The target was leucyl/phenylalanyl-tRNA--protein transferase from Oscillatoriophycideae.

Target sequence: MIDIPSIIQGYAHGNFLMADDYQQLAWYSSDQRTLIPLDNRFRYPKSLQRVLNKNTFSVAINRDFVGVCRGCANRKTTWISSELIDIYIELNRAGWAYSFETWHNDQLAGGILGIVIRGAFIGESMFFNIPEASKVAMVKLVEHLRSQNFVLFDAQMQNPHLQRFGSYIIDNKEYMKLLSQALDTQCNFISK

Starting minibinder sequence: QSLDRGNEGATPIERGLRLLAIQIRVRKGHIEDPRMGLDAEQLAFAKRVYKQLKREYRELKKKQ

The two are predicted to dock like this:
């Protein structure tokens, strides 16, 4: 029995769920929060622009949410336990979690898993099956977030692929200011 | 509450150590997994972050 309101309150207070080495869930906070800029600081290499111009991948939202969760968890090391996947599935059913996906020849090529609260997109994890697929997903996601007037893209934990997009680290005090502003801005991740 | 079982009874220092342990393991995975597709600069960055996290872990552990 998953208490969705309590989970959303945890994220709204700047906390995040992770599983440890024993697959035990806990809430964490950090003085090192990674953000992806949604303004003109967002950037990517010219080589990726050439990939984007080929239109190799199509984009979908929530077409295979469970497949994205499993792809993100399918690593030699992971903080995404099976219990956390069950939570993501329930958050998706309740309209809080989303998968932003790239597809190639009707196959899931990559994706980004996130939680949406008003004007914040809280990126949990990403994966790819095909090189470039998650990079294309990142660029298209930022374009989508901008088009829907989102104000915060929290990447939670920095990984080596994010720096080329202009990712940056702030402390928790500054994060909470930005999160508060985002929670005062209603956005719709899926256009109506 | 029930979703905080990993930190049940944990002090702030213990919670910090558990997060750092997760981060260290994940960063080690980035370094060792060829499917990450890291170039030399990205790999060097990942190794620097890994070493810094291990230093932070040791410093925090001294405060127990």
């Amino acid at each position: 029995m998953i208490d969705i309101p309590s989970i959303i309150q945890g994220y709204a207070h700047g906390n995040f769920l992770m599983a440890d080495d024993y697959q035990q869930l806990a809430w964490y906070s950090s003085d090192q929060r990674t953000l992806i800029p949604l303004d003109n600081r967002f950037r990517y290499p010219k080589s990726l622009q050439r990939v984007l111009n080929k239109n190799t991948f199509s984009v979908a939202i929530n077409r295979d949410f469970v497949g994205v969760c499993r792809g993100c968890a399918n690593r030699k090391t992971t903080w995404i336990s099976s219990e956390l996947i069950d939570i993501y599935i329930e958050l998706n059913r309740a309209g809080w979690a989303y998968s932003f996906e790239t597809w190639h020849n009707d196959q899931l090529a990559g994706g980004i898993l996130g939680i949406v609260i008003r004007g914040a997109f809280i990126g949990e994890s990403m994966f790819f099956n095909i090189p470039e697929a998650s990079k294309v997903a990142m660029v298209k996601l930022v374009e989508h977030l901008r088009s829907q007037n989102f104000v915060l893209f929290d990447a939670q934990m920095q990984n080596p692929h994010l720096q080329r997009f202009g990712s940056y680290i702030i402390d928790n005090k500054e994060y909470m200011k930005l999160l508060s502003q985002a929670l005062d801005t209603q956005c719709n991740f899926i256009s109506k | 509450q029930s979703l905080d079982r990993g930190n049940e009874g944990a002090t702030p220092i213990e919670r910090g150590l558990r997060l750092l342990a997760i981060q260290i393991r994940v960063r080690k995975g980035h370094i060792e997994d060829p499917r990450m597709g890291l170039d030399a600069e990205q790999l060097a960055f990942a190794k620097r972050v890994y070493k810094q996290l291990k230093r932070e872990y040791r410093e925090l552990k001294k405060k127990q």

No experiment stands behind the structures or outcomes described here; all are computed predictions.

The first candidate carried His30Tyr in binder helix 1, where the histidine had rested against target Asn159 and Pro160. With this swap, engagement was predicted to be enhanced, and the candidate became the parent sequence. The tyrosine kept both contacts and reached target Arg75, suggesting that a longer aromatic side chain better spanned the gap between two target loops.

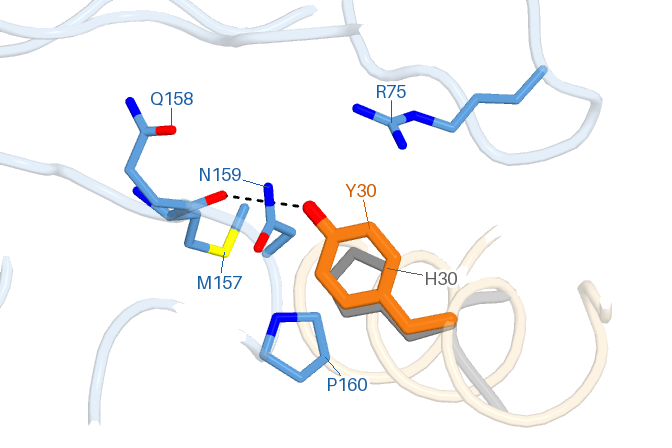
His30Tyr, with the old side chain in gray, the new one in orange and target residues, including Arg75, Asn159 and Pro160, in blue. Dashes in these pictures mark polar contacts in a single prediction; the description keeps to bonds found in a majority of the models.

The next candidate combined Leu19Phe in helix 1, Leu38Ile in the connecting loop, and Phe45Leu and Ala46Gly in helix 2. Binder Leu19 had touched target Phe16, Tyr28 and Ser30, while the others had covered target Pro160, His161 and Gln163. The predicted effect on affinity was strongly detrimental. Binder Phe19 added target Met18 and Met157, but Ile38 lost target His161 and Gly46 only grazed target Pro160. Thinner packing around the proline and a helix-loosening glycine may have contributed, though no swap was isolated.

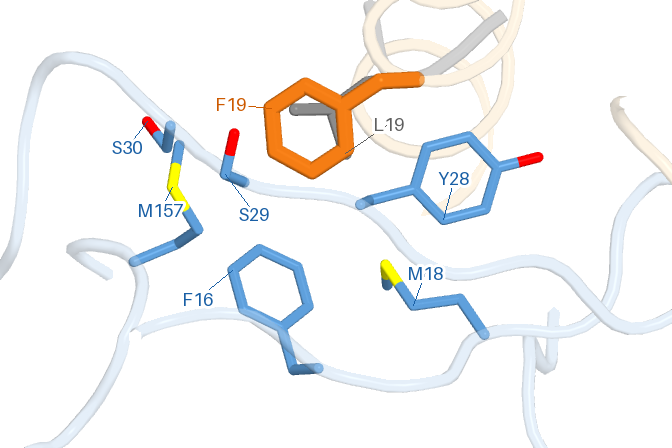
Leu19Phe among target Phe16, Met18, Tyr28, Ser30 and Met157.

Gly6Ala, Arg27Met, Met36Glu and Gln52Lys came together. In the binder's loops, Gly6 had made a backbone hydrogen bond with target Leu25, and Met36 had contacted target Asn159, Pro160 and His161. In its helices, Arg27 had skimmed target Met157 and Gln158, and Gln52 had lacked a stable partner. Modelled engagement improved relative to the parent sequence, and all four swaps were carried forward.

Binder Met27 now lay against target Pro160, Glu36 formed a salt bridge with target Arg75 and a hydrogen bond with His161, and Lys52 bonded to target Gln32 and Gln158. Binder Ala6 made only glancing contacts. A nonpolar chain beside the proline and an acid beside the arginine were plausible gains, but the credit belonged to the set.

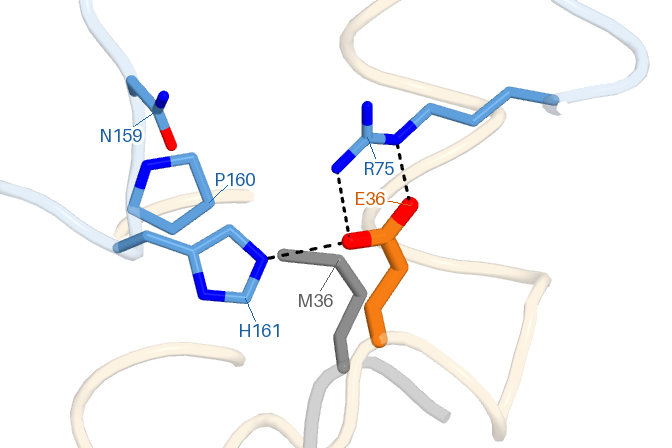
Met36Glu with target Arg75, Asn159, Pro160 and His161.

Gln42Glu changed a helix 2 residue that had hydrogen-bonded to the backbone of target Pro160 and leaned on target Arg164. The swap was predicted to be affinity-neutral and was not kept. The glutamate touched the proline and formed a salt bridge with the arginine. That pairing may have offset the loss of a hydrogen bond that a carboxylate cannot donate.

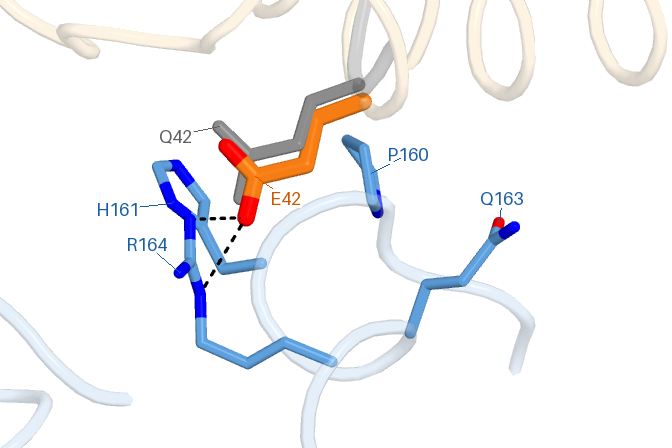
Gln42Glu beside target Pro160, His161, Gln163 and Arg164.

Another candidate joined Asn7Val, Val26Tyr, Met27Phe and Asp39Trp. In the binder's loops, Asn7 had contacted target Ala26 and the Trp27 backbone, and Asp39 had paired with target Arg164. In helix 1, Val26 had brushed target Thr77 and Trp79, and Met27 had met target Pro160. With these swaps, engagement was expected to be severely impaired. All three new rings found target contacts, but the Arg164 salt bridge disappeared, and binder Val49 and Lys52 lost target Gln158. The added bulk may have shifted helix 2 out of place.

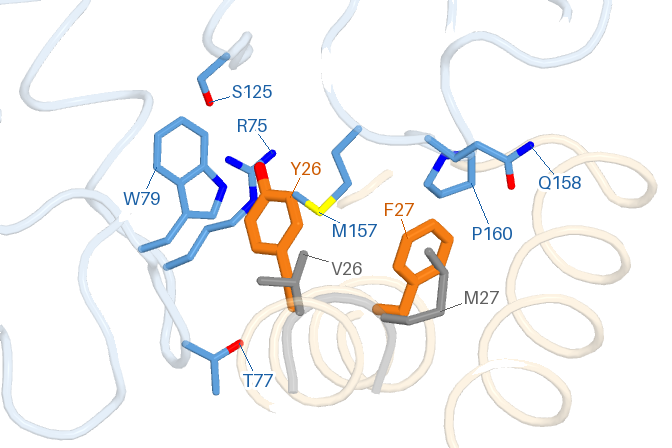
Val26Tyr and Met27Phe near target Trp79, Met157, Gln158 and Pro160.

Tyr30Phe removed the hydroxyl from the helix 1 tyrosine, which had hydrogen-bonded to target Asn159 and lain along Asn159, Pro160 and His161. No appreciable effect on affinity was expected, and the parent sequence stood. Phenylalanine lost the bond but retained the packing, implying that the ring mattered more than its hydroxyl.

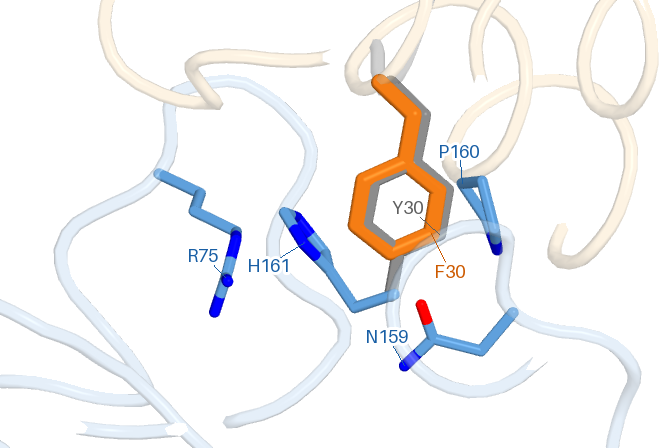
Tyr30Phe with target Arg75, Asn159, Pro160 and His161.

Gln1Asn, Leu19Met, Gly29Ala and Glu56Ile followed. The binder's terminal Gln1 had held no lasting contact, Leu19 had sat against target Phe16, Tyr28 and Ser30, Gly29 had grazed target Thr77, and Glu56 had bonded to target Gln32. Computed engagement was reduced relative to the parent sequence. Binder Met19 added target Ser29 and Met157, and Ala29 settled against target Thr77, while Ile56 lost target Gln32 and Asp4 lost target Trp27. A flexible methionine may have fitted the target strands less well than leucine, but the contacts did not establish a cause.

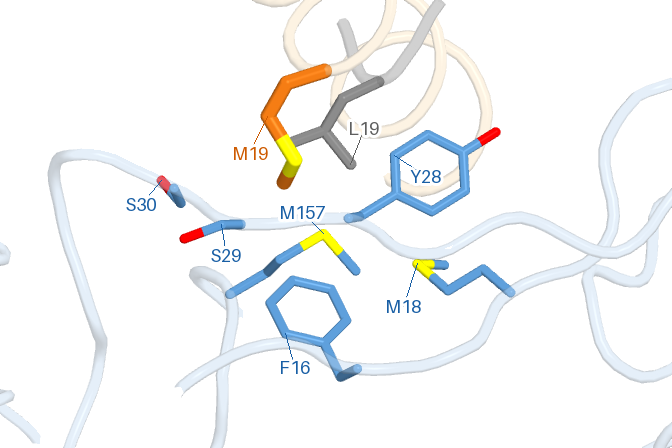
Leu19Met among target Phe16, Tyr28, Ser29, Ser30 and Met157.

Gly29Ser was tried alone, at the helix 1 position that had only just reached target Thr77. The prediction classed it as affinity-neutral. Serine gained a hydrogen bond to the Thr77 backbone while binder Arg25 stopped packing against that residue, possibly an even trade. The parent sequence kept its glycine.

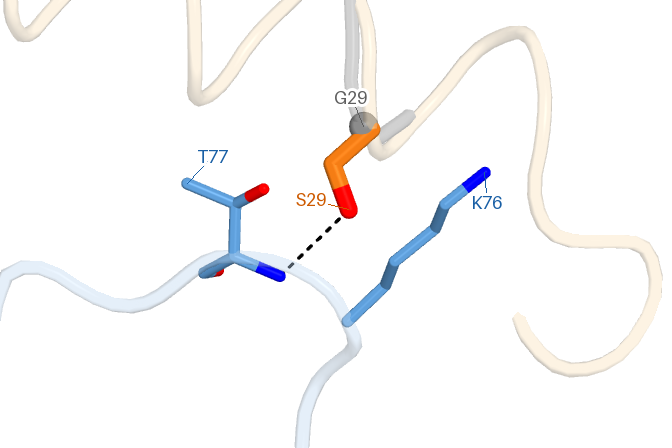
Gly29Ser beside target Lys76 and Thr77.

The next set was Gln23Ser, Arg25Met, Asp39Val and Phe45Tyr. In binder helix 1, Gln23 had touched target Met157, and Arg25 had paired with target Asp21 and bonded to the backbone of target Thr77 and Thr78. Binder Asp39 had paired with target Arg164, and Phe45 had covered target Pro160 and Gln163. On taking these swaps, the binder was predicted to engage less well. Both salt bridges vanished and binder Ser23 scarcely reached target Met157, although Tyr45 gained a hydrogen bond to target Gln158. The losses probably outweighed that gain, with no way to assign their shares.

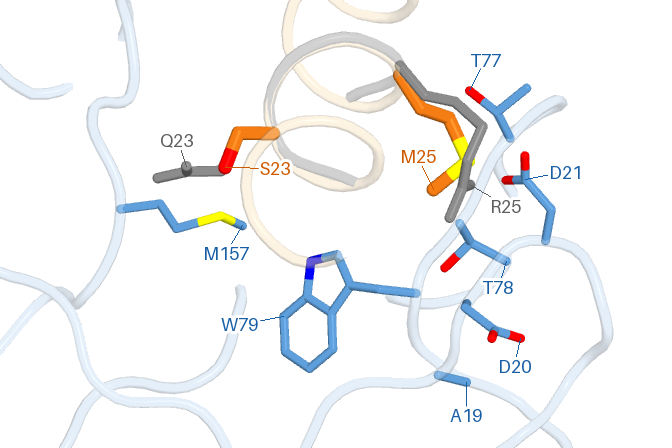
Arg25Met and Gln23Ser with target Asp21, Thr77, Thr78 and Met157.

Gly29Asn placed an amide where the helix 1 glycine had skimmed target Thr77. No real change in affinity was predicted, and the swap was not adopted. Asparagine made only faint contact with target Arg75, Lys76 and Thr77. Like the serine result, this suggested a peripheral position that tolerated small polar side chains.

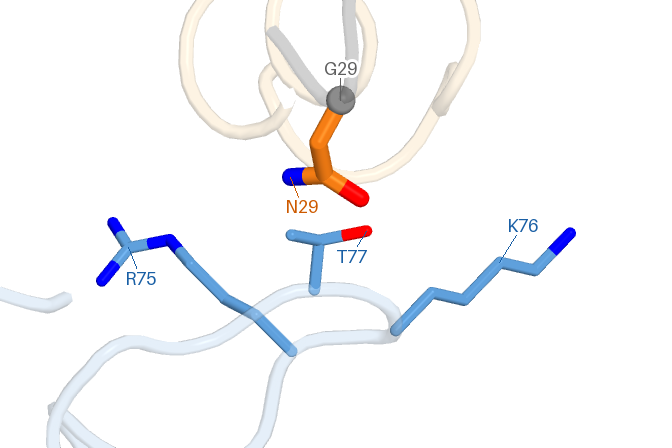
Gly29Asn near target Arg75, Lys76 and Thr77.

Asp39Glu lengthened the acid in the binder's connecting loop that had paired with target Arg164. Modelled engagement was comparable to that of the parent sequence, which stayed in place. Glutamate held this salt bridge and added another with target Lys135, while binder Gln42 lost its bond to target Pro160. Either acid seemed to suit this basic patch, with the extra pairing perhaps offset by the lost bond or greater flexibility.

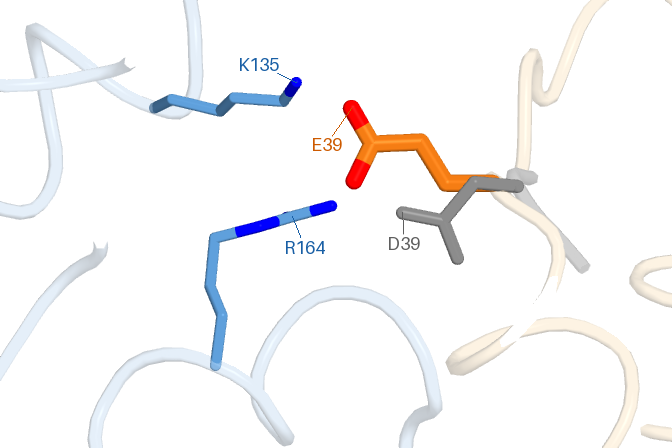
Asp39Glu with target Lys135 and Arg164.

Leu3Arg, Ile22Val, Phe45His and Ala46Ile altered three nonpolar contact areas. Binder Leu3, in the N-terminal loop, had nestled among target Ile7, Leu17 and Ile87. Binder Ile22 had met target Met18, Asp20 and Tyr28, while Phe45 and Ala46 had shared target Pro160. The set was predicted to be strongly affinity-reducing. The binder could not be placed reliably on the target, so no new contacts could be read. A charge in the hydrophobic site around Leu3 was one plausible cause, and crowding at the proline another.

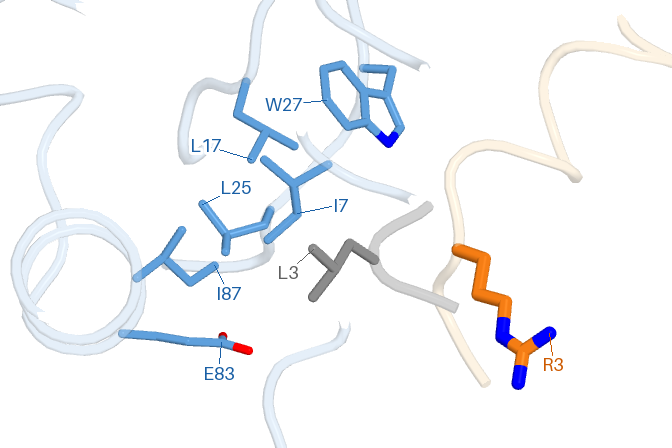
Leu3Arg with target Ile7, Leu17, Leu25, Trp27, Glu83 and Ile87.

Val26Asn, Tyr30Trp, Asp39Trp and Lys52Thr made up another candidate. Binder Val26 had brushed target Thr77 and Trp79, Tyr30 had lined target Asn159 through His161, Asp39 had paired with target Arg164, and Lys52 had bonded to target Gln32 and Gln158. With these changes, engagement was expected to be impaired. Binder Asn26 remained marginal, Trp30 kept the packing without the hydrogen bond, and Thr52 found no stable partner. Binder Trp39 lay against target Pro45, Lys135 and Arg164. Losing the acid beside those basic residues may have hurt, though that swap was not tested alone.

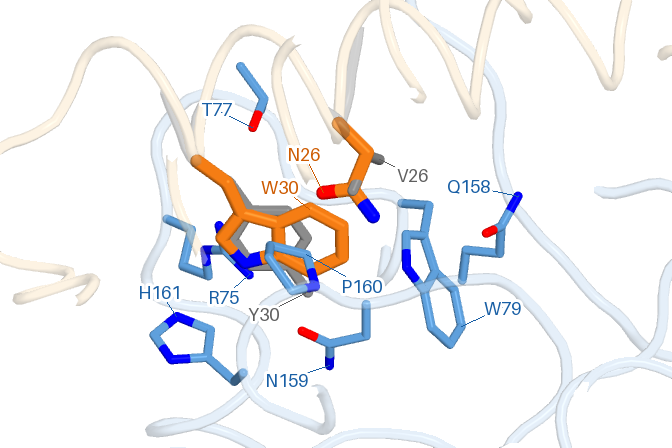
Tyr30Trp and Val26Asn near target Thr77, Trp79, Asn159, Pro160 and His161.

Asn7Ala trimmed an N-terminal loop residue that had touched target Ala26 and bonded to the Trp27 backbone. The expected effect on affinity was negligible, and the parent sequence was retained. Alanine made no lasting contact, and binder Asp4 also let go of target Trp27. Binder Arg15 picked up a bond to that backbone, which may have compensated.

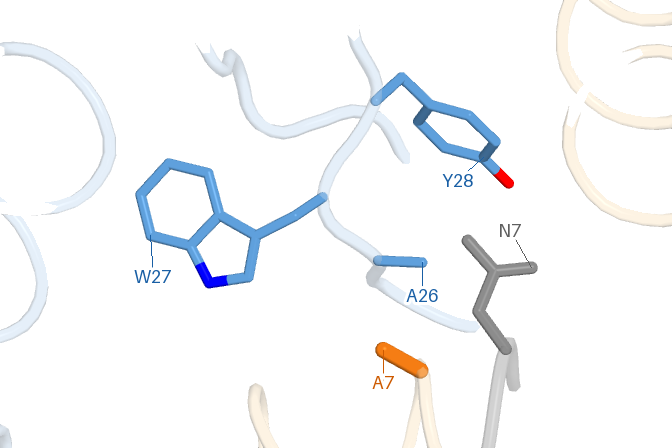
Asn7Ala beside target Ala26, Trp27 and Tyr28.

Gln42Met replaced the helix 2 amide that had bonded to target Pro160 and rested on target Arg164. Predicted engagement was similar to that of the parent sequence, so glutamine remained. Methionine lay against target Pro160 and His161, suggesting that nonpolar packing could stand in for the hydrogen bond here.

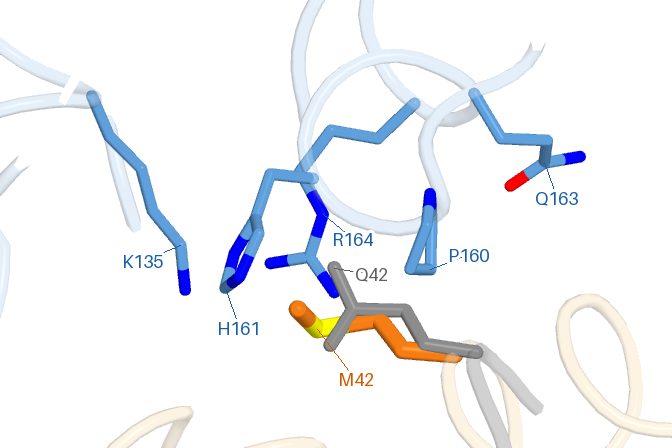
Gln42Met with target Pro160, His161, Gln163 and Arg164.

Glu56Ser shortened a helix 2 residue that had hydrogen-bonded to target Gln32. It was computed to be affinity-neutral and was not carried forward. Serine had no stable partner, and binder Lys52 also lost its bonds to target Gln32 and Gln158. This polar network therefore seemed to contribute little, perhaps because water could satisfy the same groups.

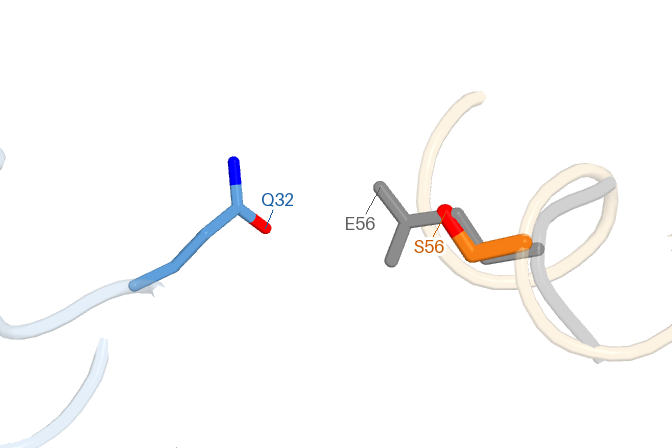
Glu56Ser near target Gln32.

Arg25Asn changed the helix 1 residue that had formed a salt bridge with target Asp21 and bonded to the backbone of target Thr77 and Thr78. With this swap, engagement was predicted to be preserved, and the parent sequence stood. Asparagine made only a hydrogen bond to Asp21, while binder Glu32 gained a salt bridge with target Lys76 and Val26 reached target Met157. The arginine's network appeared replaceable, possibly through these adjustments nearby.

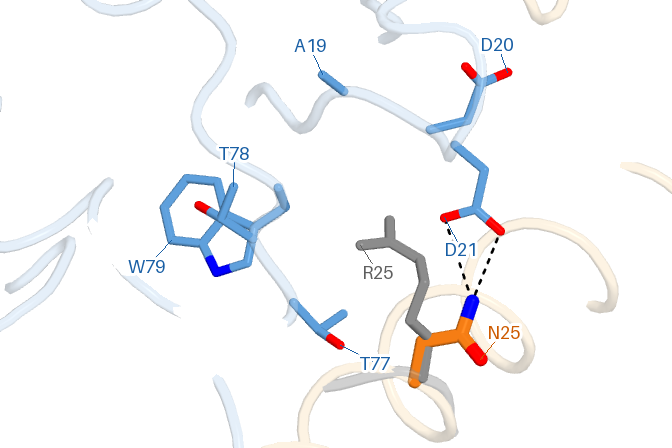
Arg25Asn with target Asp21, Thr77, Thr78 and Trp79.

The best design overall was the third candidate, which carried Gly6Ala, Arg27Met, His30Tyr, Met36Glu and Gln52Lys. It was predicted to bind far better than the starting design, and its interface was modelled with confidence.

Final sequence: QSLDRANEGATPIERGLRLLAIQIRVMKGYIEDPREGLDAEQLAFAKRVYKKLKREYRELKKKQ

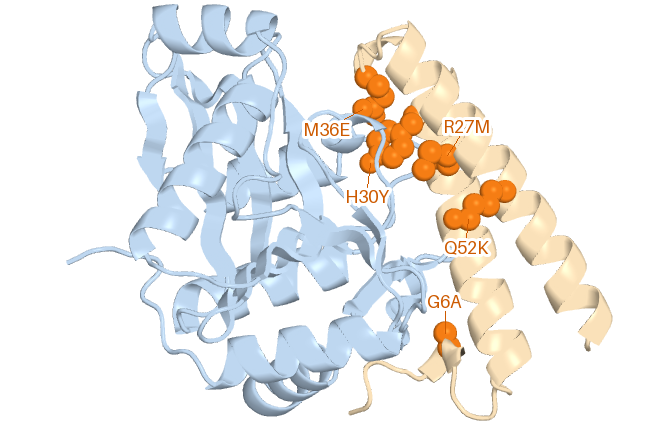
The final complex, with the target in pale blue, the binder in pale orange and side chains that differ from the start as orange spheres.

The predictions favored a binder that enclosed target Asn159, Pro160 and His161. An aromatic ring at binder position 30 had the clearest support: tyrosine improved on histidine as a single swap, and phenylalanine later did about as well. Binder Met27, Leu38, Phe45 and Ala46 completed the nonpolar cover around the proline. Acids at binder positions 36 and 39 faced target Arg75 and Arg164, with either aspartate or glutamate serving at 39. Elsewhere, the favored design kept branched aliphatic side chains: Leu3 against target Ile7, Leu17 and Ile87, and Leu19 and Ile22 around target Phe16, Met18 and Tyr28. The case for these nonpolar residues and for needing the acids rested on modelled contacts and grouped swaps.

Binder positions 7, 25, 29, 42 and 56 tolerated the single swaps tried, and an extra hydrogen bond or salt bridge did not reliably raise predicted affinity. The predictions disfavored combinations that put a charge at position 3, replaced Leu19, Phe45 or Ala46, added large rings at both 26 and 27, or removed the acid at 39.